The target is a tubby C-terminal domain-like protein from Oceanobacillus luteolus.

Target sequence: MELFAALPFYKPSDKTIYIYDSNHEEIGYVQRNYTSRLNRVANHLPISILENTNIIGEQDGYTLEIQEQSFKANLLKLKWDVYLERDGNKESFLMEDLTKISTDPELAYHKTEHRYLLKKDGLSGNWLVSIEDSPFICAEVKVLKQVPNQIKITLNTHDLKAIEVLGMYYVIHLVY

Starting minibinder: GLSPEARAEIASLLRLREWVTAVVRPEWEKLKAAGDKEKMESLLRVLGIFMRRIADAIEEAKQ

Structure prediction before any mutation:
């Protein structure tokens, strides 16, 4: 399944990133979630102004939230809690930065029994989402244009939603 | 008075300085005493990420 999105040119932007299929039909969206800074008024407002990479999204009745963990938890490695909810059933997962060198970013998403890895493929130049220790490519993100940043997502699995793949890509794009 | 943008910038810089002094520097000294060069490099990388966030927050305030 091929899907299309345009990321904001400007990283601080909170513009909605819509996901379109090959028929130009909107199937979902993601965007930065600055509301979480306001919801931490009592104890965390000064820290939350350090612009956490928080994301929300919606697709097919699912809501997605990616919420960066605290400064103390993230001192040596950035980590995020991922919440996926439909019809009142909420699951939580872990996303973590595996990057060793900032010019070679890598992200892990621990969903149920699988560890999904997002990394740029050296041969194709595309970003691949794979299951750790598996040759299976769950999704591929190809950059069509740099400005504005237009991407094509090829989704090869039913185990990840487009908003999850775009969420992984957007998180690492905001960080690096 | 200062503009809202200037207030946000000053506040962000003060919080960065507090975080560096209270959190980053003690962890750096701990890792240095342990000789853990890999974690020291990780700490510098994370510090760089947060410094970039301050720059992005300042740019956002100009919107």
């Amino acid at each position: 399944m091929e899907l299309f999105a345009a990321l904001p040119f400007y990283k601080p932007s909170d513009k909605t990133i819509y996901i379109y299929d090959s028929n130009h039909e909107e199937i979902g969206y993601v965007q930065r979630n600055y509301t979480s800074r306001l919801n931490r008024v009592a104890n965390h407002l000064p820290i939350s102004i350090l612009e956490n990479t928080n994301i929300i999204g919606e697709q097919d009745g699912y809501t997605l939230e990616i919420q960066e963990q605290s400064f103390k938890a993230n001192l040596l490695k950035l980590k995020w809690d991922v919440y996926l909810e439909r019809d009142g059933n909420k699951e939580s997962f872990l996303m973590e930065d595996l990057t060793k060198i900032s010019t070679d970013p890598e992200l892990a998403y621990h969903k149920t029994e699988h560890r999904y890895l997002l990394k740029k493929d050296g041969l194709s130049g595309n970003w691949l989402v794979s299951i750790e220790d598996s040759p299976f490519i769950c999704a591929e993100v190809k950059v069509l244009k740099q400005v504005p940043n237009q991407i094509k997502i090829t989704l090869n699995t039913h185990d990840l939603k487009a908003i999850e793949v775009l969420g992984m890509y957007y998180v690492i794009h905001l960080v690096y | 008075g200062l503009s809202p943008e200037a207030r946000a910038e000053i506040a962000s810089l003060l919080r960065l300085r507090e975080w560096v002094t209270a959190v980053v520097r003690p962890e750096w000294e701990k890792l240095k005493a342990a000789g853990d060069k890999e974690k020291m490099e990780s700490l510098l990388r994370v510090l760089g990420i947060f410094m970039r966030r301050i720059a992005d927050a300042i740019e956002e305030a100009k919107q």

All structures and binding changes described here are computed predictions, not laboratory measurements.

The first step is K39E, in the binder's second helix, where Lys39 rests against target Leu76. Predicted affinity falls, and the starting design remains the baseline. The variant cannot be placed reliably on the target, so its contacts are unknown. Glutamate has less hydrocarbon to lay against a leucine, and the reversed charge may also be unwelcome.

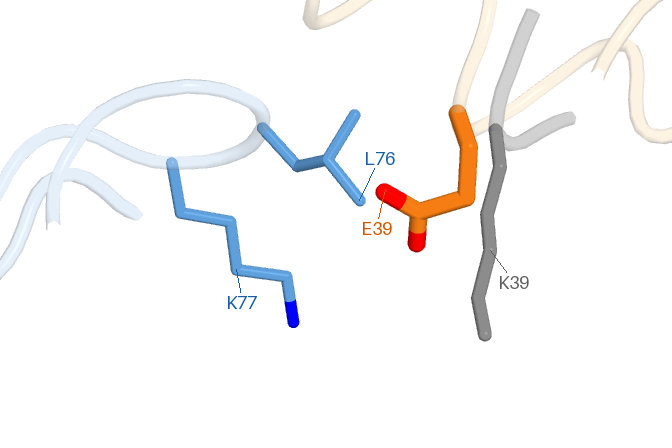
K39E near target Leu76 and Lys77, with the old side chain in gray, the new one in orange and target residues in blue. Dashes in these pictures mark polar contacts in a single prediction; only those that persist from model to model count as bonds in the text.

Toward the end of that helix, E60Y replaces a glutamate that touches target Pro12 and forms a salt bridge with target Arg37. Predicted affinity is essentially unchanged, so the substitution is set aside. Tyr60 lies against target Tyr10 and Pro12, and this ring packing may roughly repay the lost charge pair.

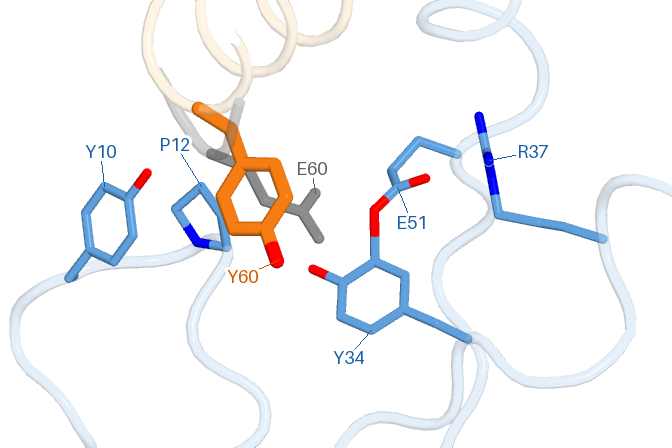
E60Y with target Tyr10, Pro12, Tyr34, Arg37 and Glu51.

R45K changes an arginine that pairs with target Asp97, hydrogen bonds to target Tyr176, and meets target Thr99 through both packing and a backbone hydrogen bond. The variant underperforms in silico and is dropped. No dependable binding mode emerges. Since lysine keeps the positive charge, the likely loss is arginine's reach and its broad guanidinium group, which can serve several acceptors at once.

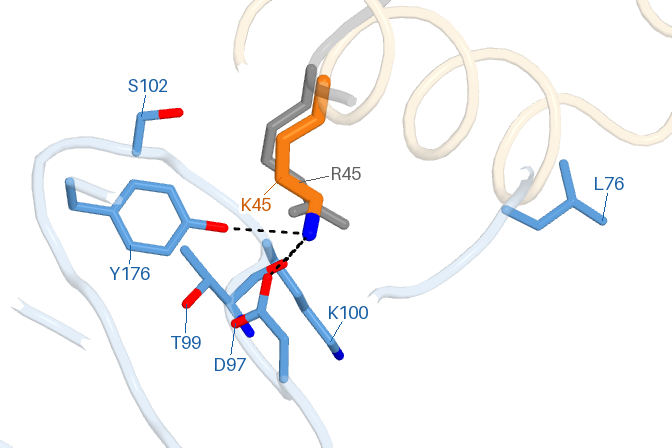
R45K beside target Asp97, Thr99, Lys100 and Tyr176.

The next step, R53H, concerns the binder arginine that forms a salt bridge with target Glu68. Predicted affinity falls, and Arg53 stays. The modelled complex is too uncertain to inspect, but histidine is shorter and mostly uncharged at neutral pH, which probably makes it a poor partner for the glutamate.

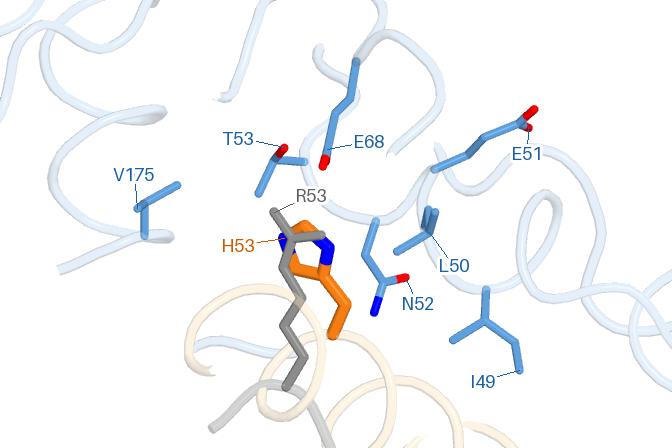
R53H among target Leu50, Asn52, Thr53 and Glu68.

Binder Ile49 nestles against target Leu78, Val175 and Tyr176, and I49F puts an aromatic ring there. This design underperforms the baseline in silico and is discarded. Its position on the target is unresolved. Both side chains are hydrophobic, so shape is the plausible issue: a large, flat ring may not fit where a compact, branched group does.

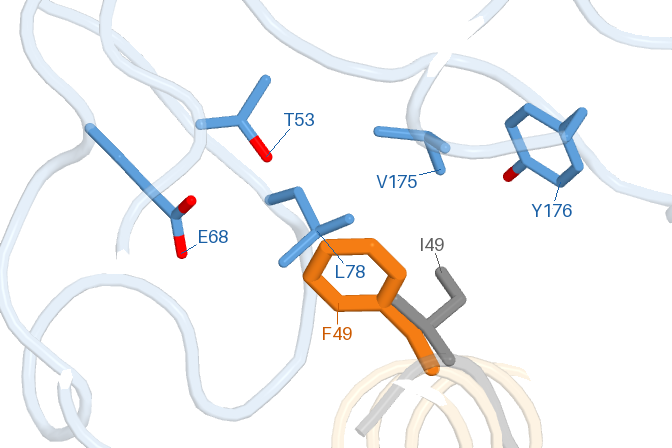
I49F facing target Leu78, Val175 and Tyr176.

One position along, F50E replaces a phenylalanine that contacts target Phe71 and Leu78. The result is a fall in predicted affinity, so the baseline holds. There is no trustworthy structure to read, but burying a carboxylate against these nonpolar residues would be expected to strip away its water while offering little in return.

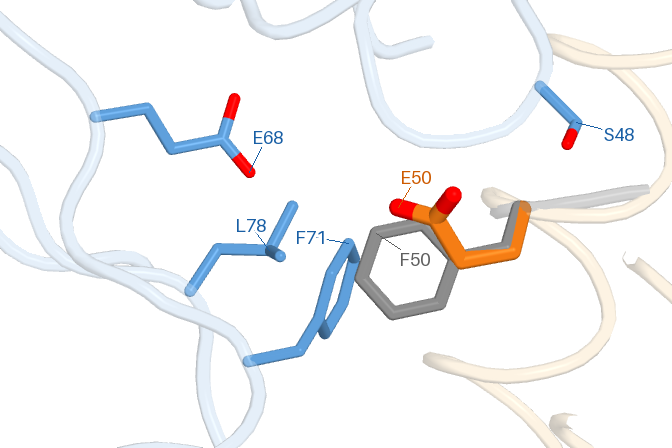
F50E with target Ser48, Glu68, Phe71 and Leu78.

In the binder's first helix, W19Y exchanges a tryptophan lying against target Phe71 and Leu75 for tyrosine. Predicted affinity rises, and this variant becomes the baseline. Tyr19 keeps the Phe71 contact but no longer reaches Leu75. Elsewhere, binder Arg52 gains a hydrogen bond to the backbone of target Val175, while binder Arg45 loses its bond to target Tyr176. The smaller ring may let the binder settle differently while preserving aromatic packing.

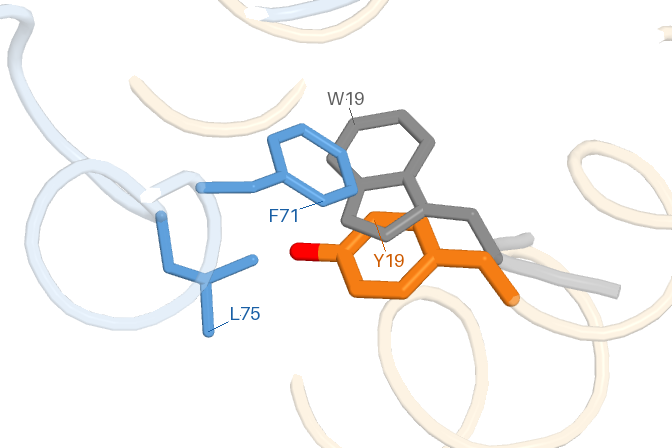
W19Y next to target Phe71 and Leu75.

With Tyr19 in place, W28Y makes the same exchange at a first-helix position that has no persistent contact with the target. It outperforms the baseline in silico and is carried forward with W19Y. Tyr28 does not engage the target either. However, binder Ser12 now hydrogen bonds to the backbone of target Pro46, binder Arg53 bonds to target Asn52, and binder Val46 trades target Leu75 for Lys77. The benefit is presumably indirect, perhaps through how the binder's helices sit together.

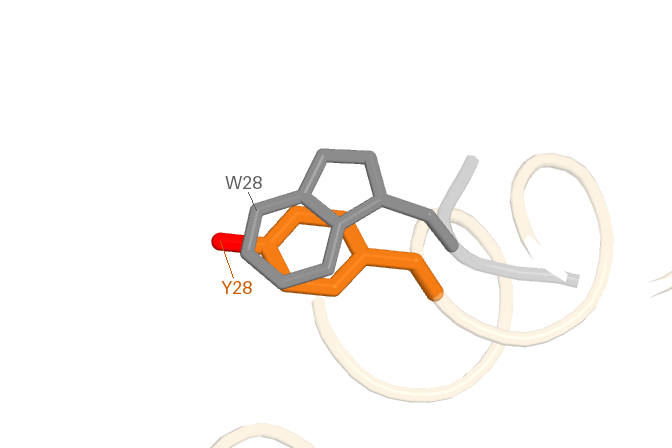
W28Y on the binder, with no target residue near enough to draw.

F50Q returns to the binder phenylalanine that meets target Phe71 and Leu78, this time with a neutral amide. Predicted affinity falls, so Phe50 is retained. Gln50 still touches Phe71 but loses Leu78. Binder Ser12 and Arg53 also lose their hydrogen bonds to the target backbone, and binder Val46 leaves target Lys77. Taken with F50E, this suggests that the site needs a sizeable hydrophobic group and that avoiding charge is not enough.

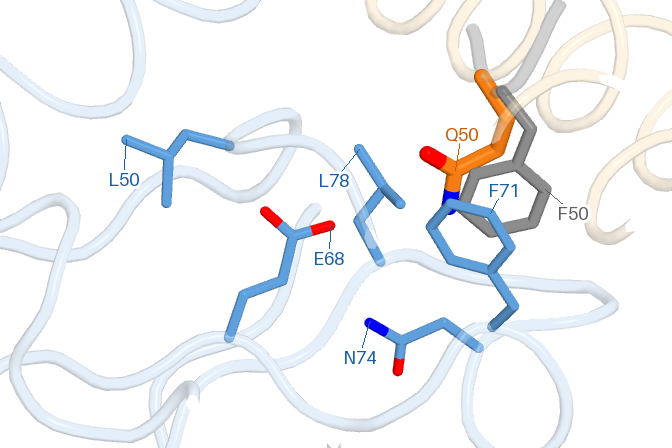
F50Q amid target Leu50, Phe71, Asn74 and Leu78.

S42W places tryptophan on the second helix, where Ser42 only grazes target Leu76. The variant underperforms by a wide margin in silico and is rejected. No credible arrangement of the complex is found. A light contact need not mean spare room, and the bulky indole probably keeps this part of the helix from approaching the target.

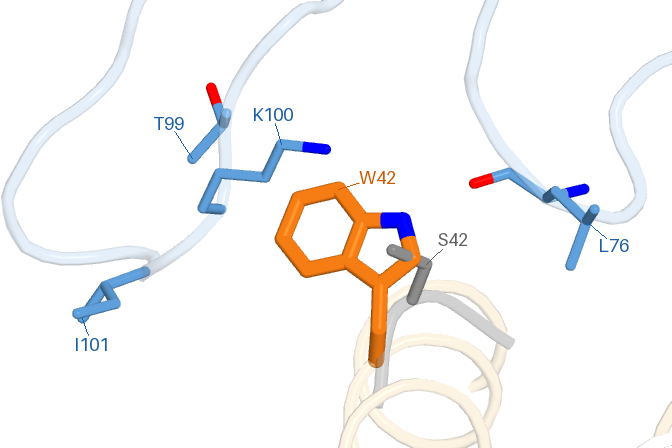
S42W overlaid on the baseline's pose, near target Leu76, Thr99, Lys100 and Ile101.

R53T revisits binder Arg53, which in this baseline pairs with target Glu68, touches and hydrogen bonds to target Asn52, and bonds to the backbone of target Leu50. Predicted affinity falls sharply, and the arginine is kept. The variant has no well-defined placement. Like histidine, threonine lacks the length and dependable positive charge that this polar network seems to require, and its branching is also less favorable in a helix.

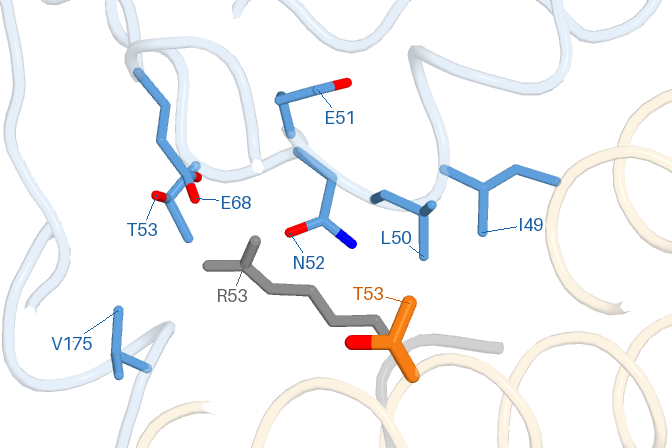
R53T superimposed on the baseline's pose, with target Leu50, Asn52, Thr53 and Glu68.

The neighboring binder residue, Arg52, makes only marginal contact with target Val175 in the current baseline, and R52I turns it into isoleucine. A large fall in predicted affinity follows, leaving the baseline as it is. Ile52 finds no lasting partner and the binder shifts, losing hydrogen bonds from Ser12 and Arg53 to the target backbone and from Gln63 to target Tyr10. Arginine's ability to reach the Val175 backbone, seen after W19Y, may matter, though so light a contact does not explain the size of the effect.

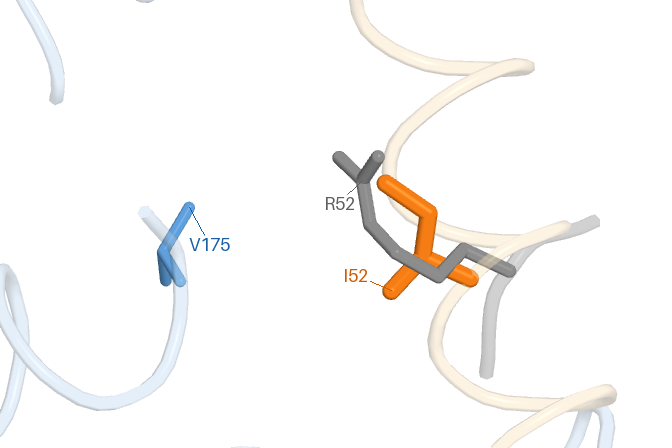
R52I beside target Val175.

P26A replaces a proline in the first helix that makes no sustained target contact. Predicted affinity rises sharply, and the substitution joins W19Y and W28Y in the baseline. Ala26 also stays out of the interface, but the binder repositions, bringing its Leu16 against target Pro46, Ile47 and Leu50. In exchange, binder Ser12, Glu27 and Val46 give up their contacts with target Pro46, Leu75 and Lys77, respectively. Proline lacks the amide hydrogen needed for helical hydrogen bonding, so alanine plausibly permits a more regular helix that presents Leu16 to this hydrophobic patch.

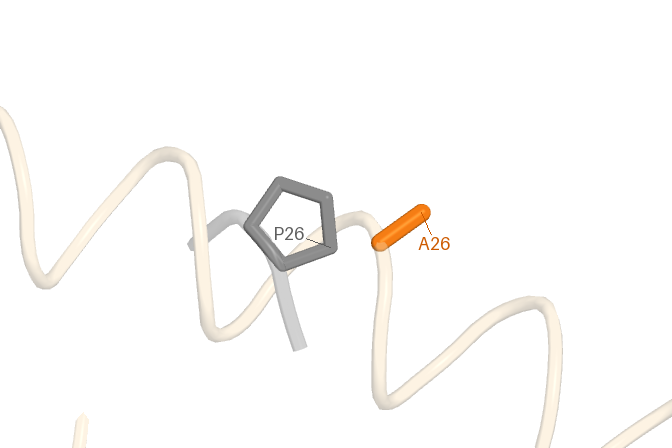
P26A on the binder, with no target residue within drawing range.

On this baseline, K39W swaps the lysine resting on target Leu76 for tryptophan. The two designs perform about equally in silico, and Lys39 stays. Trp39 touches target Leu76 and Lys77, and gains elsewhere include a hydrogen bond from binder Ser42 to the Leu76 backbone. Binder Tyr19 and Val46 lose some packing, which may cancel the benefit. Unlike the glutamate tried on the starting design, both lysine and tryptophan offer extended nonpolar surface without a negative charge.

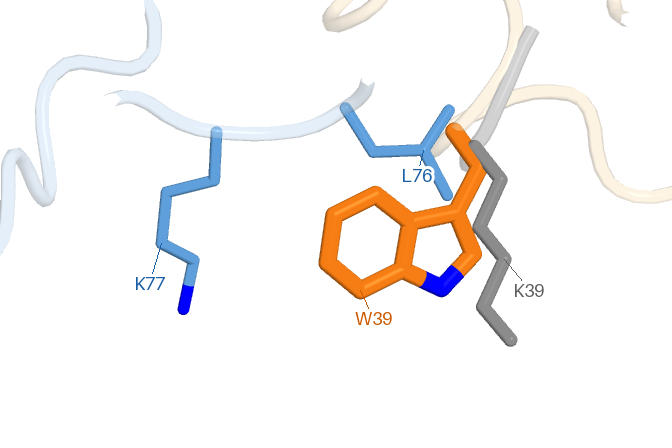
K39W alongside target Leu76 and Lys77.

L13K alters a first-helix leucine that just brushes target Pro46 and Ile49. Predicted affinity holds steady, and the substitution is not adopted. Lys13 lies against target Ile49, as binder Leu16 now does, while binder Tyr19 loses target Ile47. The position is probably peripheral enough for lysine to pack with its carbon chain and leave its charge in water.

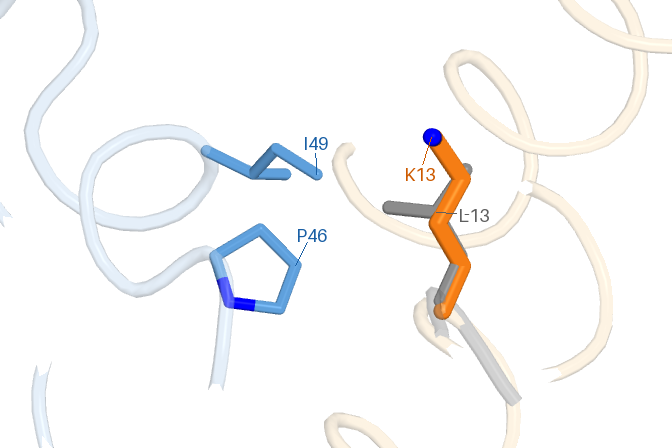
L13K near target Pro46 and Ile49.

In the second helix, L47F enlarges a leucine with no regular partner on the target. The variant is level with the baseline in silico, so Leu47 remains. Phe47 likewise makes no stable target contact, which may be why the extra bulk is tolerated. A hydrogen bond appears between binder Glu60 and target Tyr34 without evident benefit.

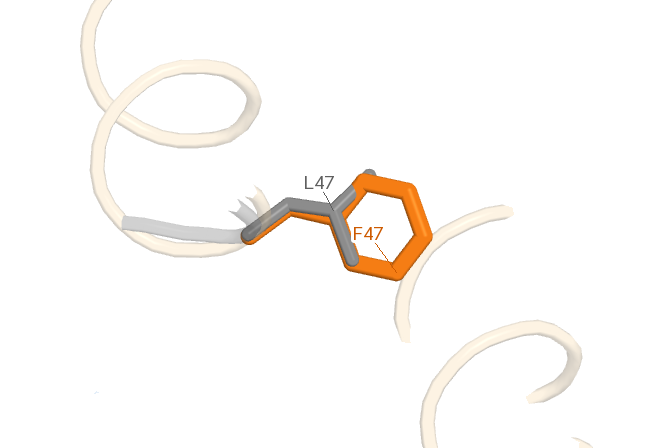
L47F on the binder, with no target residue close enough to show.

V20Y puts tyrosine where binder Val20 contacts target Leu50 and Phe71. There is little change in predicted affinity, and valine is retained. Tyr20 keeps the same partners, while binder Tyr19 loses target Ile47, binder Val23 loses target Phe71, and binder Arg53 moves its packing from target Leu50 to Ile49. The larger ring seems to redistribute packing more than add to it.

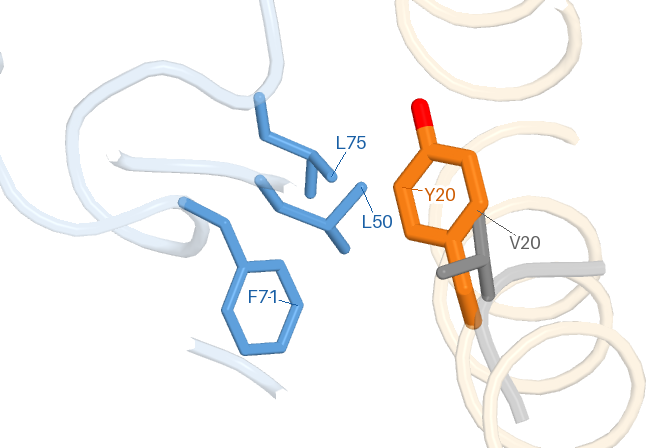
V20Y with target Leu50, Phe71 and Leu75.

E60Q removes the charge from binder Glu60, which by now only skims target Tyr10 and Pro12. Predicted affinity stays about the same, as does the choice of baseline. Gln60 hydrogen bonds to Tyr10 and rests against Pro12. Together with E60Y, this suggests that contacts at this edge contribute little or are easily exchanged.

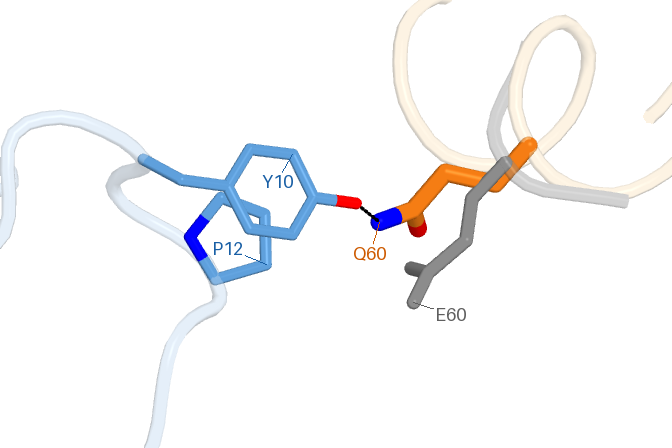
E60Q next to target Tyr10 and Pro12.

The best design overall carries W19Y, W28Y and P26A. It far outperforms the starting design in silico, and its interface is predicted with confidence.

Final sequence: GLSPEARAEIASLLRLREYVTAVVRAEYEKLKAAGDKEKMESLLRVLGIFMRRIADAIEEAKQ

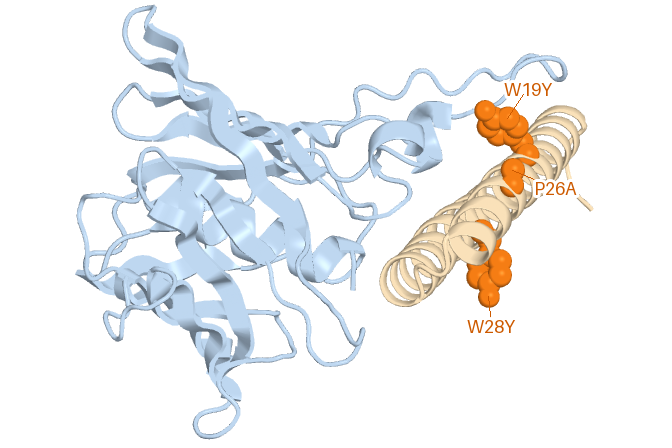
The whole final complex, with the target in pale blue, the binder in pale orange and the side chains from W19Y, P26A and W28Y as orange spheres.

The predictions favor a binder with a closely fitted hydrophobic face. On the second helix, that means a compact, branched Ile49 against target Leu78, Val175 and Tyr176, and a large nonpolar Phe50 against target Leu50, Phe71 and Leu78. Binder Leu43 and Val46 cover target Leu75 and Leu76, although neither is varied here. On the first helix, Leu16, Tyr19, Val20 and Val23 span the target surface from Leu45, Pro46, Ile47 and Leu50 across to Phe71 and Leu75, with tyrosine preferred to tryptophan at position 19. Residues outside the interface count too: Ala26 and Tyr28 both raise predicted affinity, probably by adjusting how the face is presented.

Around that face, the predictions favor arginines for their reach and hydrogen bonding. In the final model, binder Arg53 pairs with target Glu68 and bonds to target Thr53 and the Leu50 backbone. Binder Arg45 bonds to the backbone of target Thr99 and Lys100, and binder Arg52 to that of target Val175. Binder positions 13, 20, 47 and 60 accept the substitutions tried without a clear gain. The changes the predictions advise against are shorter replacements for those arginines, a polar residue at 50, added aromatic bulk at 42 or 49, glutamate at 39 and proline at 26.